# Fitting a nanobody to a plant B3 domain

How can a binder hold a surface that mixes flexible lysines, nonpolar side chains and exposed backbone? Nonpolar groups benefit from burial, but polar groups that lose their water need new partners. This was the problem posed by a site on a TF-B3 domain-containing protein from rosids, made up of a short helix and neighbouring loops and strands.

Target sequence: MVMAPIVSKRLGKTDIEKRMTLPSKSLKYFPPLSGDTHVVDFPVRDESGRVWKFRIYTRKTDKKYPKPVLTKGWREFVCSKQIGIDDRVKFYMEKEEAESVKYSVRVEKAVKIFGAVFGHEPIHC

Starting nanobody: QVQLQESGGGLVQAGGSLRLSCAASGNEELLYQLGWYRQAPGKEREFVAAISWPGVTNYADSVKGRFTISRDNAKNTVYLQMNSLKPEDTAVYYCASWFRDYWGQGTQVTVSS

Here is the predicted structure of the unmutated complex.
Amino acid sequence: MVMAPIVSKRLGKTDIEKRMTLPSKSLKYFPPLSGDTHVVDFPVRDESGRVWKFRIYTRKTDKKYPKPVLTKGWREFVCSKQIGIDDRVKFYMEKEEAESVKYSVRVEKAVKIFGAVFGHEPIHC
Amino acid sequence: QVQLQESGGGLVQAGGSLRLSCAASGNEELLYQLGWYRQAPGKEREFVAAISWPGVTNYADSVKGRFTISRDNAKNTVYLQMNSLKPEDTAVYYCASWFRDYWGQGTQVTVSS
């Protein structure tokens, strides 16, 4: 049985240089945003077992339809994994006992031939 | 569009309990994250608790350990179990989608000493 990601995104320049835009529908699965600050921090485990803390943020002006982004923690992750344009990130969610949830992230490196993206290769052990 | 209707408010003595309900309907995407806010007279509306579709929760510090938010996705209903109530919890409680852009009419909770 293959677990489906809650986010699967091919990364653009802004995603790796600034902040990663999340699909708004993915807010179905992430922890709820705090109403006063429009942010939430949550732990995410990578394939090596390291835990990262990411921040989801929406602007206060996003009143009816939020436009969420990953901010805090994301740039450090990008640098640590040497993520570049056209690489793919996938987020996963698992429900555990006592109604807790765990999040994980995987990175797939773009396979390029003469500068063109040909496919994606998982970065893992 | 979203429609939200709160119920379950009332008068209760300090130390008591109440359970609020919010019946929600409308655009599915707007129901992914639902929550409770409250407003006491003369104060700004404040966040109480929120819950996502799979049941991940977030609470204001002032209510942690005393309040529990839950949801029944089959009924599109969100609940707020309020225990160990204090006079400071007196407010109109609102069910909301996306923090504050879609609101119910509110239900009054009054906690007497």

All structures and effects on binding described here came from computational prediction, with no laboratory measurement. Residues are numbered sequentially along each chain, not by an antibody scheme. In each round, a script made replacements in the best design so far, called the incumbent.

## 1. S52H + F99I

Per the model, S52H + F99I probably lowered affinity greatly. The binder's Ser52, in CDR2, had grazed target Lys28, Phe30 and Pro32, while its Phe99, in CDR3, had rested against target Leu33 and His38. The variant could not be placed reliably, so neither replacement could be singled out.

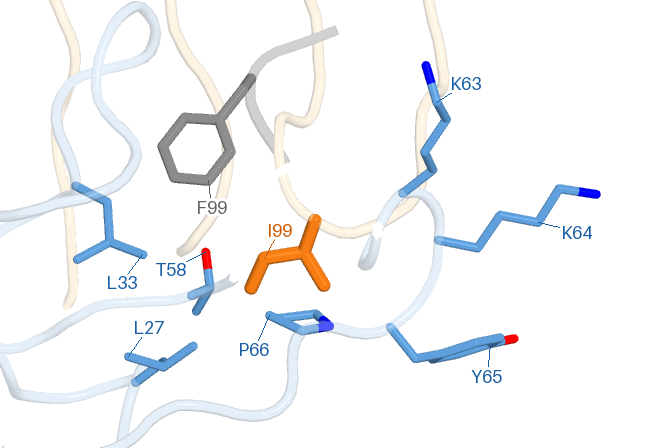
F99I is overlaid on the earlier pose near target Leu33 and Thr58, with the old side chain gray, the new one orange and target residues blue. Throughout, dashed lines are the polar contacts of just the one model drawn; the description keeps to bonds found in a majority of the models.

## 2. G55F + Y102A

The computed verdict on G55F + Y102A was a severely impaired binder. Binder Gly55 (CDR2) and Tyr102 (CDR3) had only brushed target Glu99 and Lys64, respectively. No dependable complex emerged, and such faint contacts did not explain the loss.

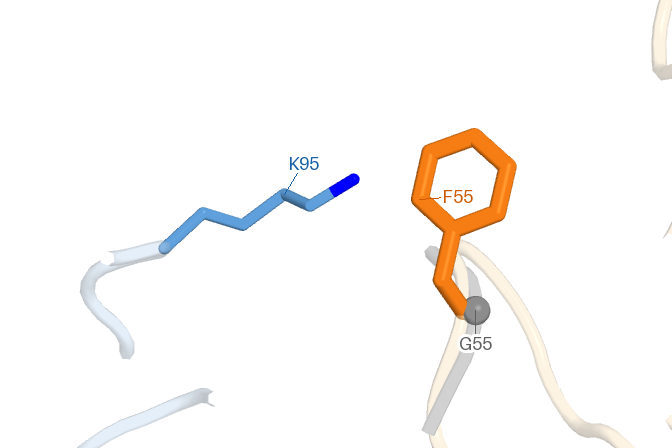
G55F is laid onto the earlier pose beside target Lys95.

## 3. S52N

The predicted grip of the S52N variant tightened, and it became the incumbent. Where serine had hardly reached the target, Asn52 hydrogen-bonded to the backbone of target Tyr29 and Phe30. In this setting, the longer amide plausibly satisfied polar groups at the helix end. The binder's framework also gained contacts with target Gly35 and His38, while its Pro54 lost those with target Met93 and Lys95.

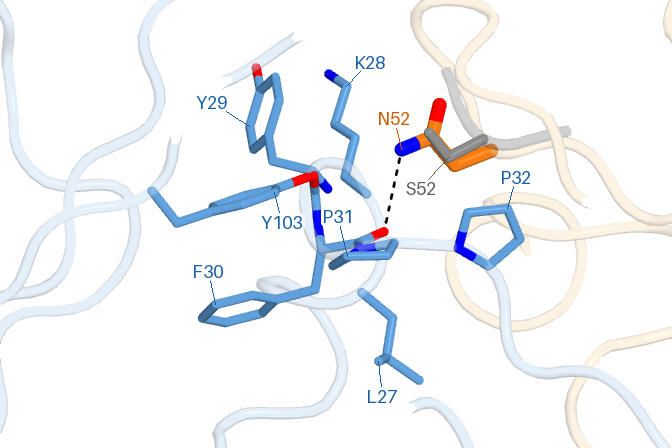
S52N is shown with target Lys28, Tyr29, Phe30 and Pro32.

## 4. E29W + N52Q

Carrying E29W + N52Q, the nanobody was predicted to bind far less readily. Its Glu29, in CDR1, had hydrogen-bonded to target Ser24 and leaned on Lys25, and its Asn52 had held the target backbone. Tryptophan's bulk or glutamine's extra length may have interfered, but there was no trustworthy pose to inspect.

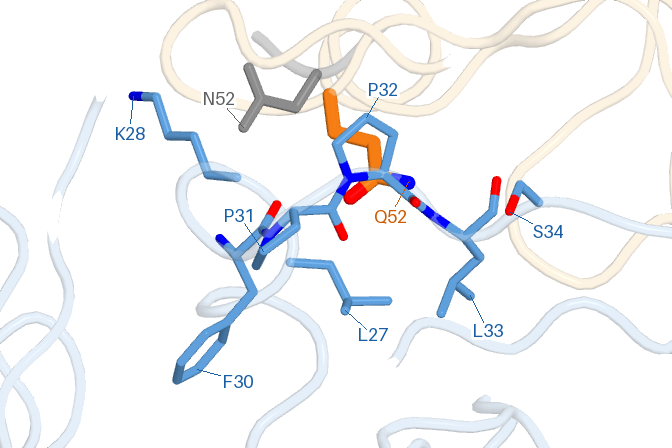
N52Q is overlaid on the earlier pose near target Lys28, Phe30 and Pro32.

## 5. N52T + V56I

It would seem that N52T + V56I left predicted affinity much lower. Binder Thr52 lay against target Pro32 without asparagine's backbone hydrogen bonds, while Ile56, also in CDR2, kept valine's contacts with target Pro32 and Val101. Binder Tyr37, Trp98 and Arg100 lost contacts too, so the cost may have involved a wider shift of the interface.

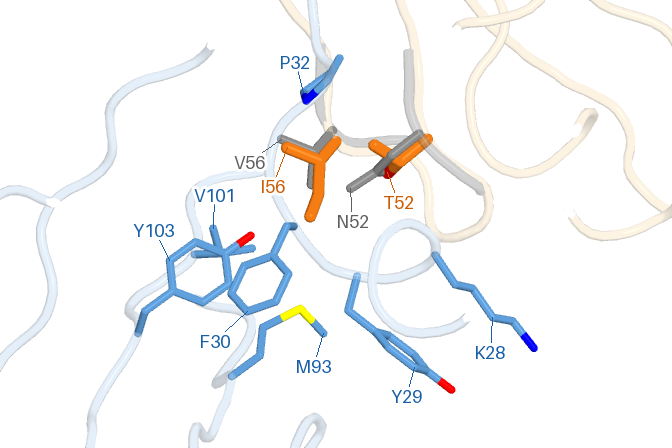
N52T + V56I is shown with target Tyr29, Phe30, Pro32 and Val101.

## 6. E29Y + Y32N

Scoring E29Y + Y32N suggested far poorer predicted binding, with no reliable placement. The binder gave up both Glu29, the partner of target Ser24, and the CDR1 ring of Tyr32, which had covered target Lys25, Leu27 and Lys28. Aromatic rings can pack along lysine's hydrocarbon stem, but either loss could have been responsible.

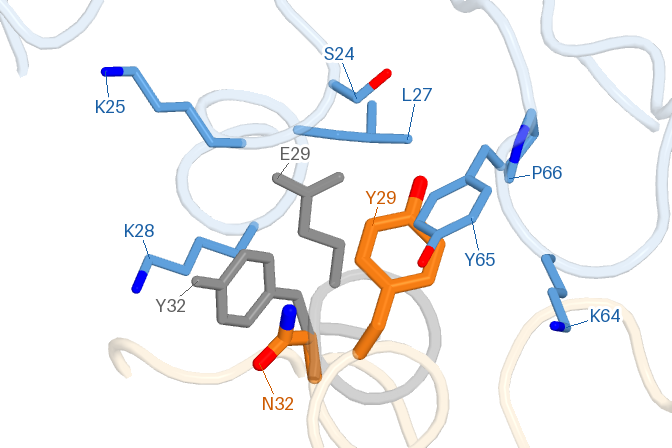
E29Y + Y32N appears with target Ser24, Lys25, Leu27 and Lys28.

## 7. D101T

According to the model, D101T probably reduced affinity sharply. Binder Asp101, in CDR3, had no consistent target contact in the incumbent, yet the threonine variant could not be positioned with confidence. The contacts offered no explanation.

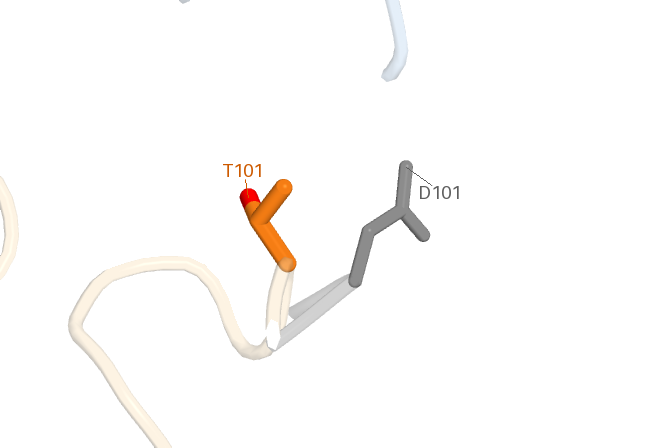
D101T is laid onto the earlier pose, with no target residue close enough to draw.

## 8. P54A + W98G

For P54A + W98G, the computed verdict was an improved binder, and it became the incumbent. In CDR2, Pro54 had touched target Tyr29. Ala54 kept that contact, reached target Met93, and used its backbone to hydrogen-bond with target Lys95 and the backbone of Lys28. Unlike proline, alanine has a backbone NH to donate.

In CDR3, Trp98 had covered target Ser24, Leu27, Leu33, Thr58 and Pro66, whereas Gly98 merely grazed Leu33. Removing the large ring may have let the binder settle differently, but the two replacements were never tested apart.

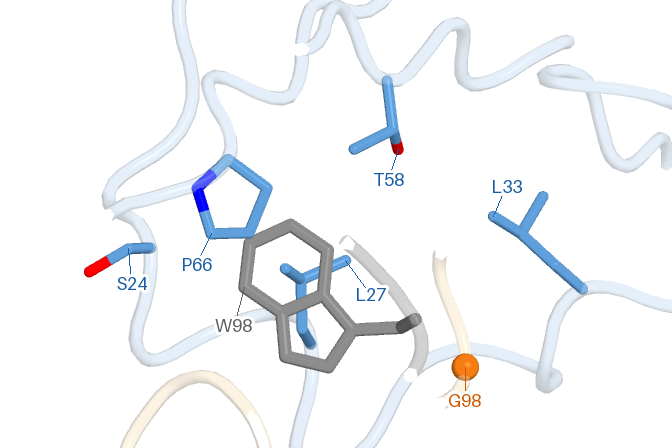
W98G is shown with target Ser24, Leu27, Leu33, Thr58 and Pro66.

## 9. N52V

The modelled grip of N52V neither tightened nor loosened appreciably, so the incumbent stayed. Binder Asn52 had by now bonded to the backbone of target Lys28, Tyr29 and Phe30. Valine lost those bonds but kept the packing against Lys28 and Tyr29 and added Pro32. The bonds thus appeared dispensable in this background.

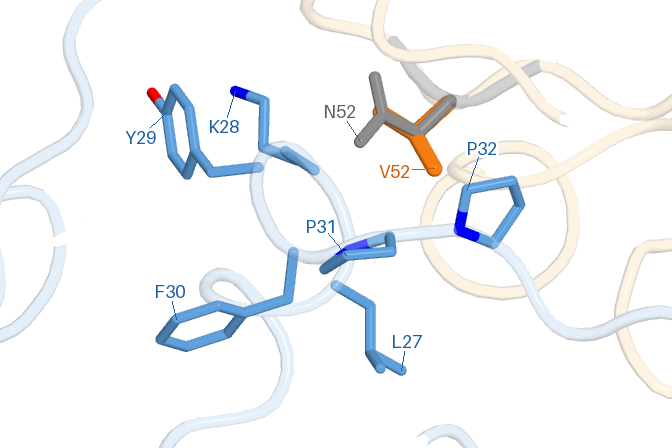
N52V appears beside target Lys28, Tyr29 and Pro32.

## 10. N52Y + A54F

With N52Y + A54F, the nanobody was expected to bind much less readily, and no credible complex formed. Binder Asn52 and Ala54 had both sat within hydrogen-bonding reach of the target backbone at Lys28. There was probably too little room for one or both aromatic rings.

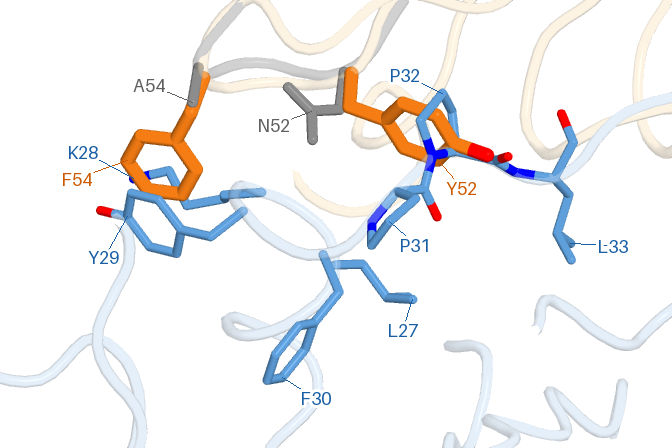
N52Y + A54F is overlaid on the earlier pose near target Lys28, Tyr29 and Phe30.

## 11. R100L

R100L seemed to leave computed affinity lower. Binder Arg100, in CDR3, had hydrogen-bonded to the backbone of target Gly35 and Thr37 and lain against Gly35 and Asp36. Leucine retained only the Asp36 contact. Its side chain cannot donate hydrogen bonds, which likely made it a poorer partner for this polar loop.

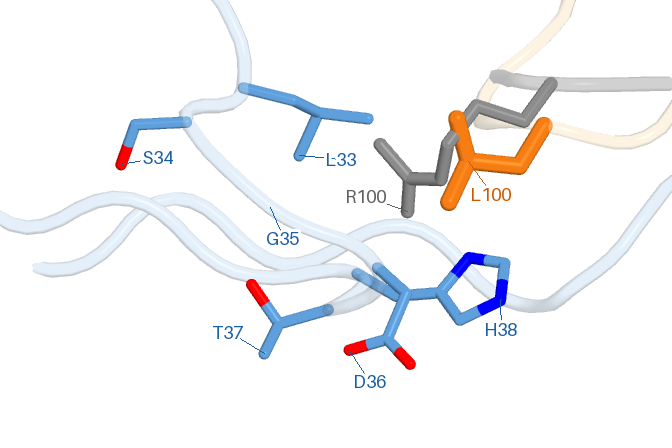
R100L is shown against target Gly35, Asp36 and Thr37.

## 12. E29D + I51M

Scoring E29D + I51M pointed to poorer predicted binding. The shorter Asp29 touched target Tyr65 and Pro66 but lost glutamate's hydrogen bond to Ser24. Binder position 51, in CDR2, only skimmed target Pro32 before and after. Lost reach was a plausible cause, although an effect of methionine could not be excluded.

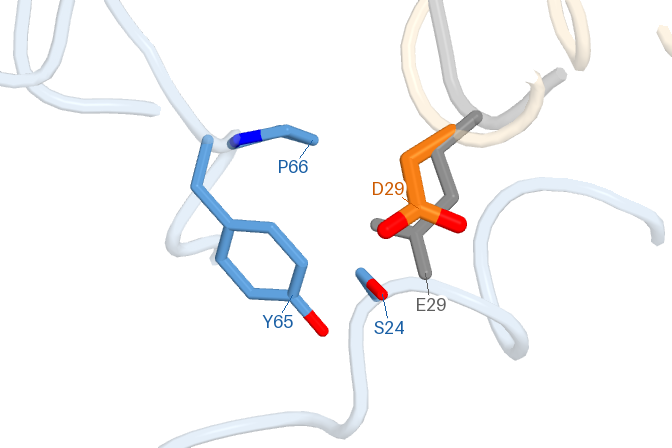
E29D appears with target Ser24, Tyr65 and Pro66.

## 13. N52T + V56I

Per the model, N52T + V56I probably did not alter affinity much this time, and it was not kept. Binder Thr52 retained a hydrogen bond to the backbone of target Lys28, while binder Ile56 traded target Pro32 for Met93 and kept Val101. The same pair had fared badly in round 5, so its effect depended on whether P54A + W98G was present.

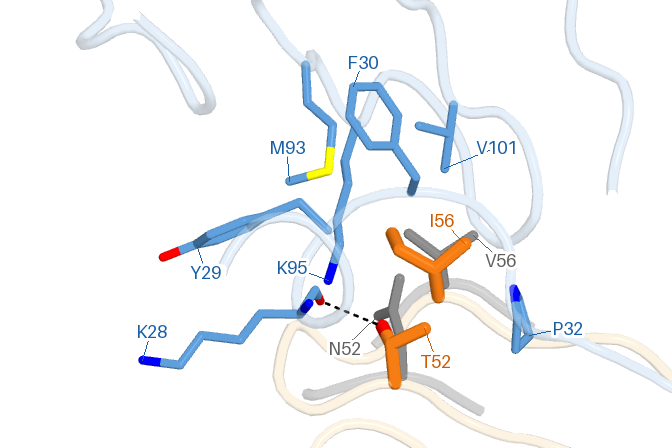
N52T + V56I is shown with target Lys28, Pro32, Met93 and Val101.

## 14. Y59L + F99W

The predicted verdict on Y59L + F99W was a roughly equivalent binder, leaving the incumbent in place. Trp99 kept phenylalanine's contacts with target Leu33 and Thr58 and added Leu27 and Pro66. Leu59, in CDR2, lost tyrosine's faint touch on target Glu99. The broader packing brought no net gain.

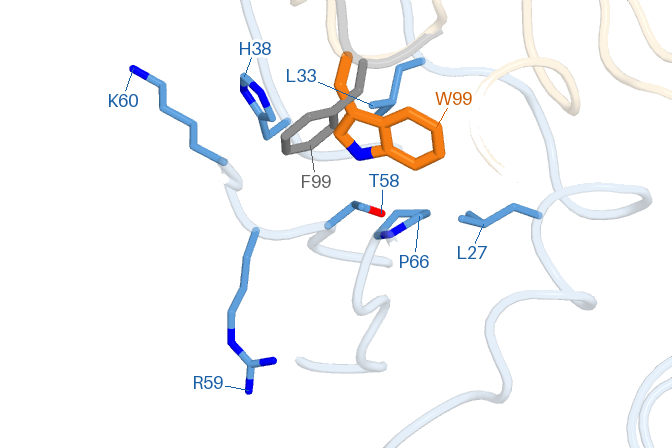
F99W appears among target Leu27, Leu33, Thr58 and Pro66.

## 15. Y32D + V56D

The modelled grip of Y32D + V56D loosened drastically, leaving no dependable pose. Binder Tyr32 had lain along the target helix, and binder Val56 against target Pro32 and Val101. Carboxylates are costly to strip of water and probably suited one or both packing sites poorly, despite the nearby lysines.

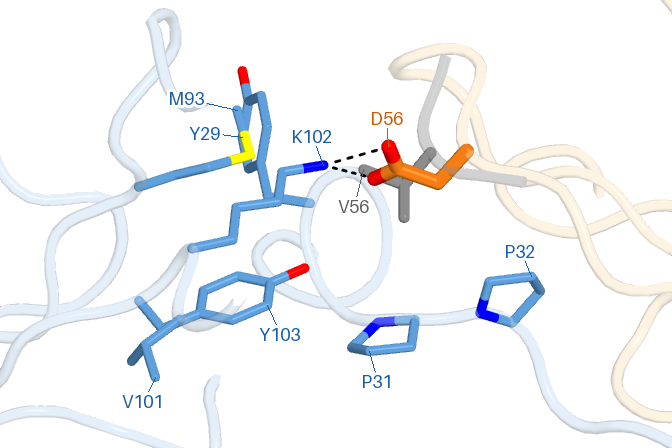
V56D is shown near target Pro32, Met93 and Val101.

## 16. N52S

Bearing N52S, the nanobody was predicted to bind about as before, and asparagine was retained. Ser52 bonded to the backbone of target Lys28 but not to Tyr29 or Phe30. Reversing the round 3 replacement cost little, which suggested that its advantage had faded after round 8.

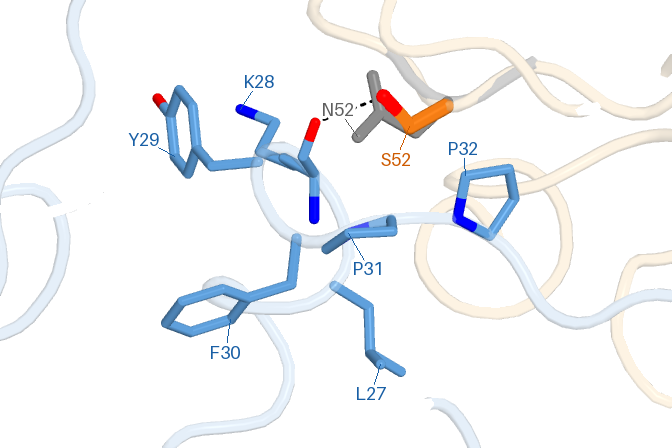
N52S appears beside target Lys28, Tyr29 and Phe30.

## 17. L30E

It would seem that L30E left predicted affinity about where it was, so it was not carried forward. Binder Leu30, in CDR1, had brushed target Lys64 and Pro66, whereas Glu30 formed a salt bridge with target Lys60. The cost of desolvating the charges may have offset their attraction.

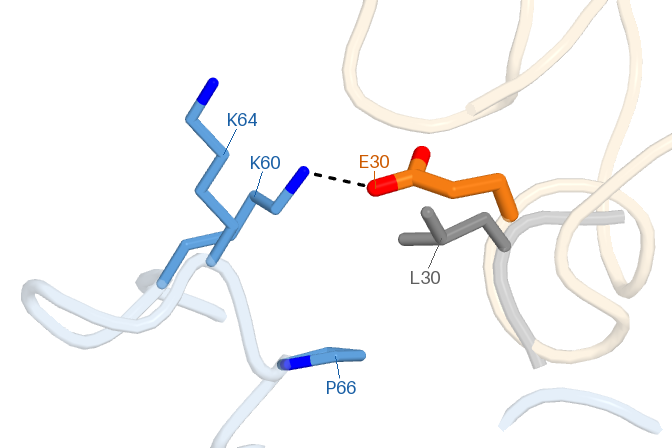
L30E is shown with target Lys60, Lys64 and Pro66.

## 18. Y32F + A50E

Scoring Y32F + A50E suggested much poorer computed binding, without a convincing placement. Phe32 preserved the ring that had covered the target helix but lacked its hydroxyl. Glu50 put a larger, charged group where Ala50, in CDR2, had met target Pro32. That mismatch seemed the likelier cause, though it was not isolated.

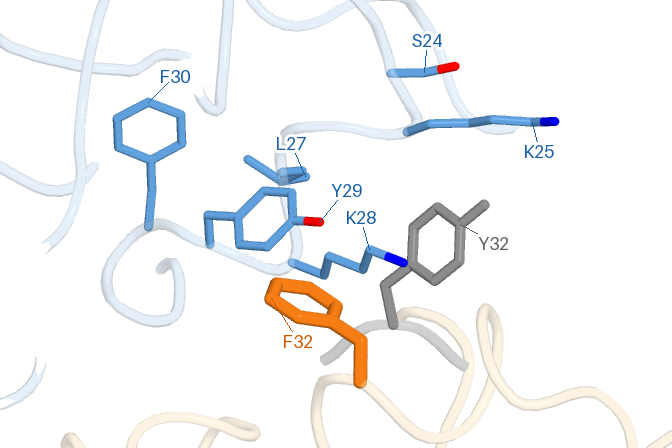
Y32F appears with target Lys25, Leu27 and Lys28.

## 19. V56A

Per the model, V56A probably lowered affinity. Binder Val56 had nestled against target Pro32 and Val101, which alanine scarcely reached. This nonpolar patch apparently needed more than a methyl group to cover it.

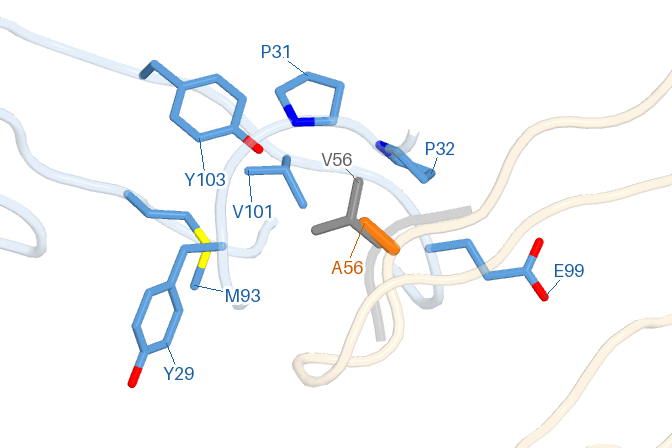
V56A is shown with target Pro32, Met93 and Val101.

## What the target wants from a binder

The best design was the round 8 incumbent, carrying S52N + P54A + W98G. It was predicted to bind far better than the starting nanobody, and its interface was modelled with confidence.

Final sequence: QVQLQESGGGLVQAGGSLRLSCAASGNEELLYQLGWYRQAPGKEREFVAAINWAGVTNYADSVKGRFTISRDNAKNTVYLQMNSLKPEDTAVYYCASGFRDYWGQGTQVTVSS

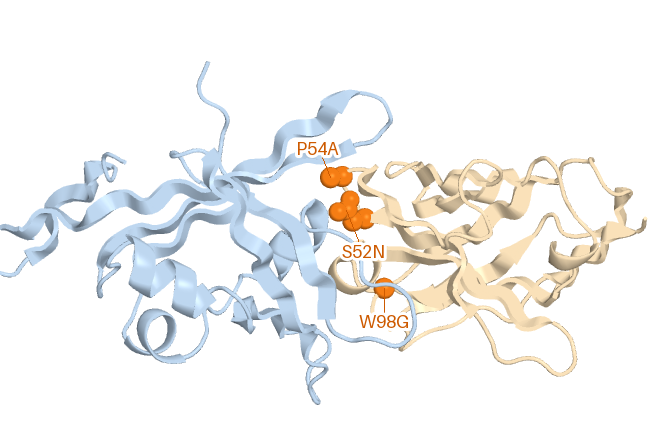
The final complex shows the target in pale blue and the binder in pale orange, with side chains changed by S52N + P54A + W98G as orange spheres.

The predictions favored hydrogen-bond partners for the target's exposed backbone. Binder Gln33, Asn52 and Ala54 supplied them around the helix end, and binder Tyr37 and Arg100 along the following loop. Position 52 ultimately accepted several compact side chains, while Ala54 was favored together with Gly98.

For packing, the favored design placed Tyr32 along the target helix, Ala50 against target Pro32, a branched nonpolar residue at 56 against target Val101, and an aromatic at 99 against target Leu33 and Thr58. Its Glu29 reached target Ser24, and its Asp101 paired with target Lys60.

The predictions disfavored shrinking binder Val56, exchanging Arg100 for leucine, or exchanging Asp101 for threonine. Paired replacements argued more tentatively against bulky residues at binder positions 52 and 54, acids at 32, 50 and 56, and changes to Glu29.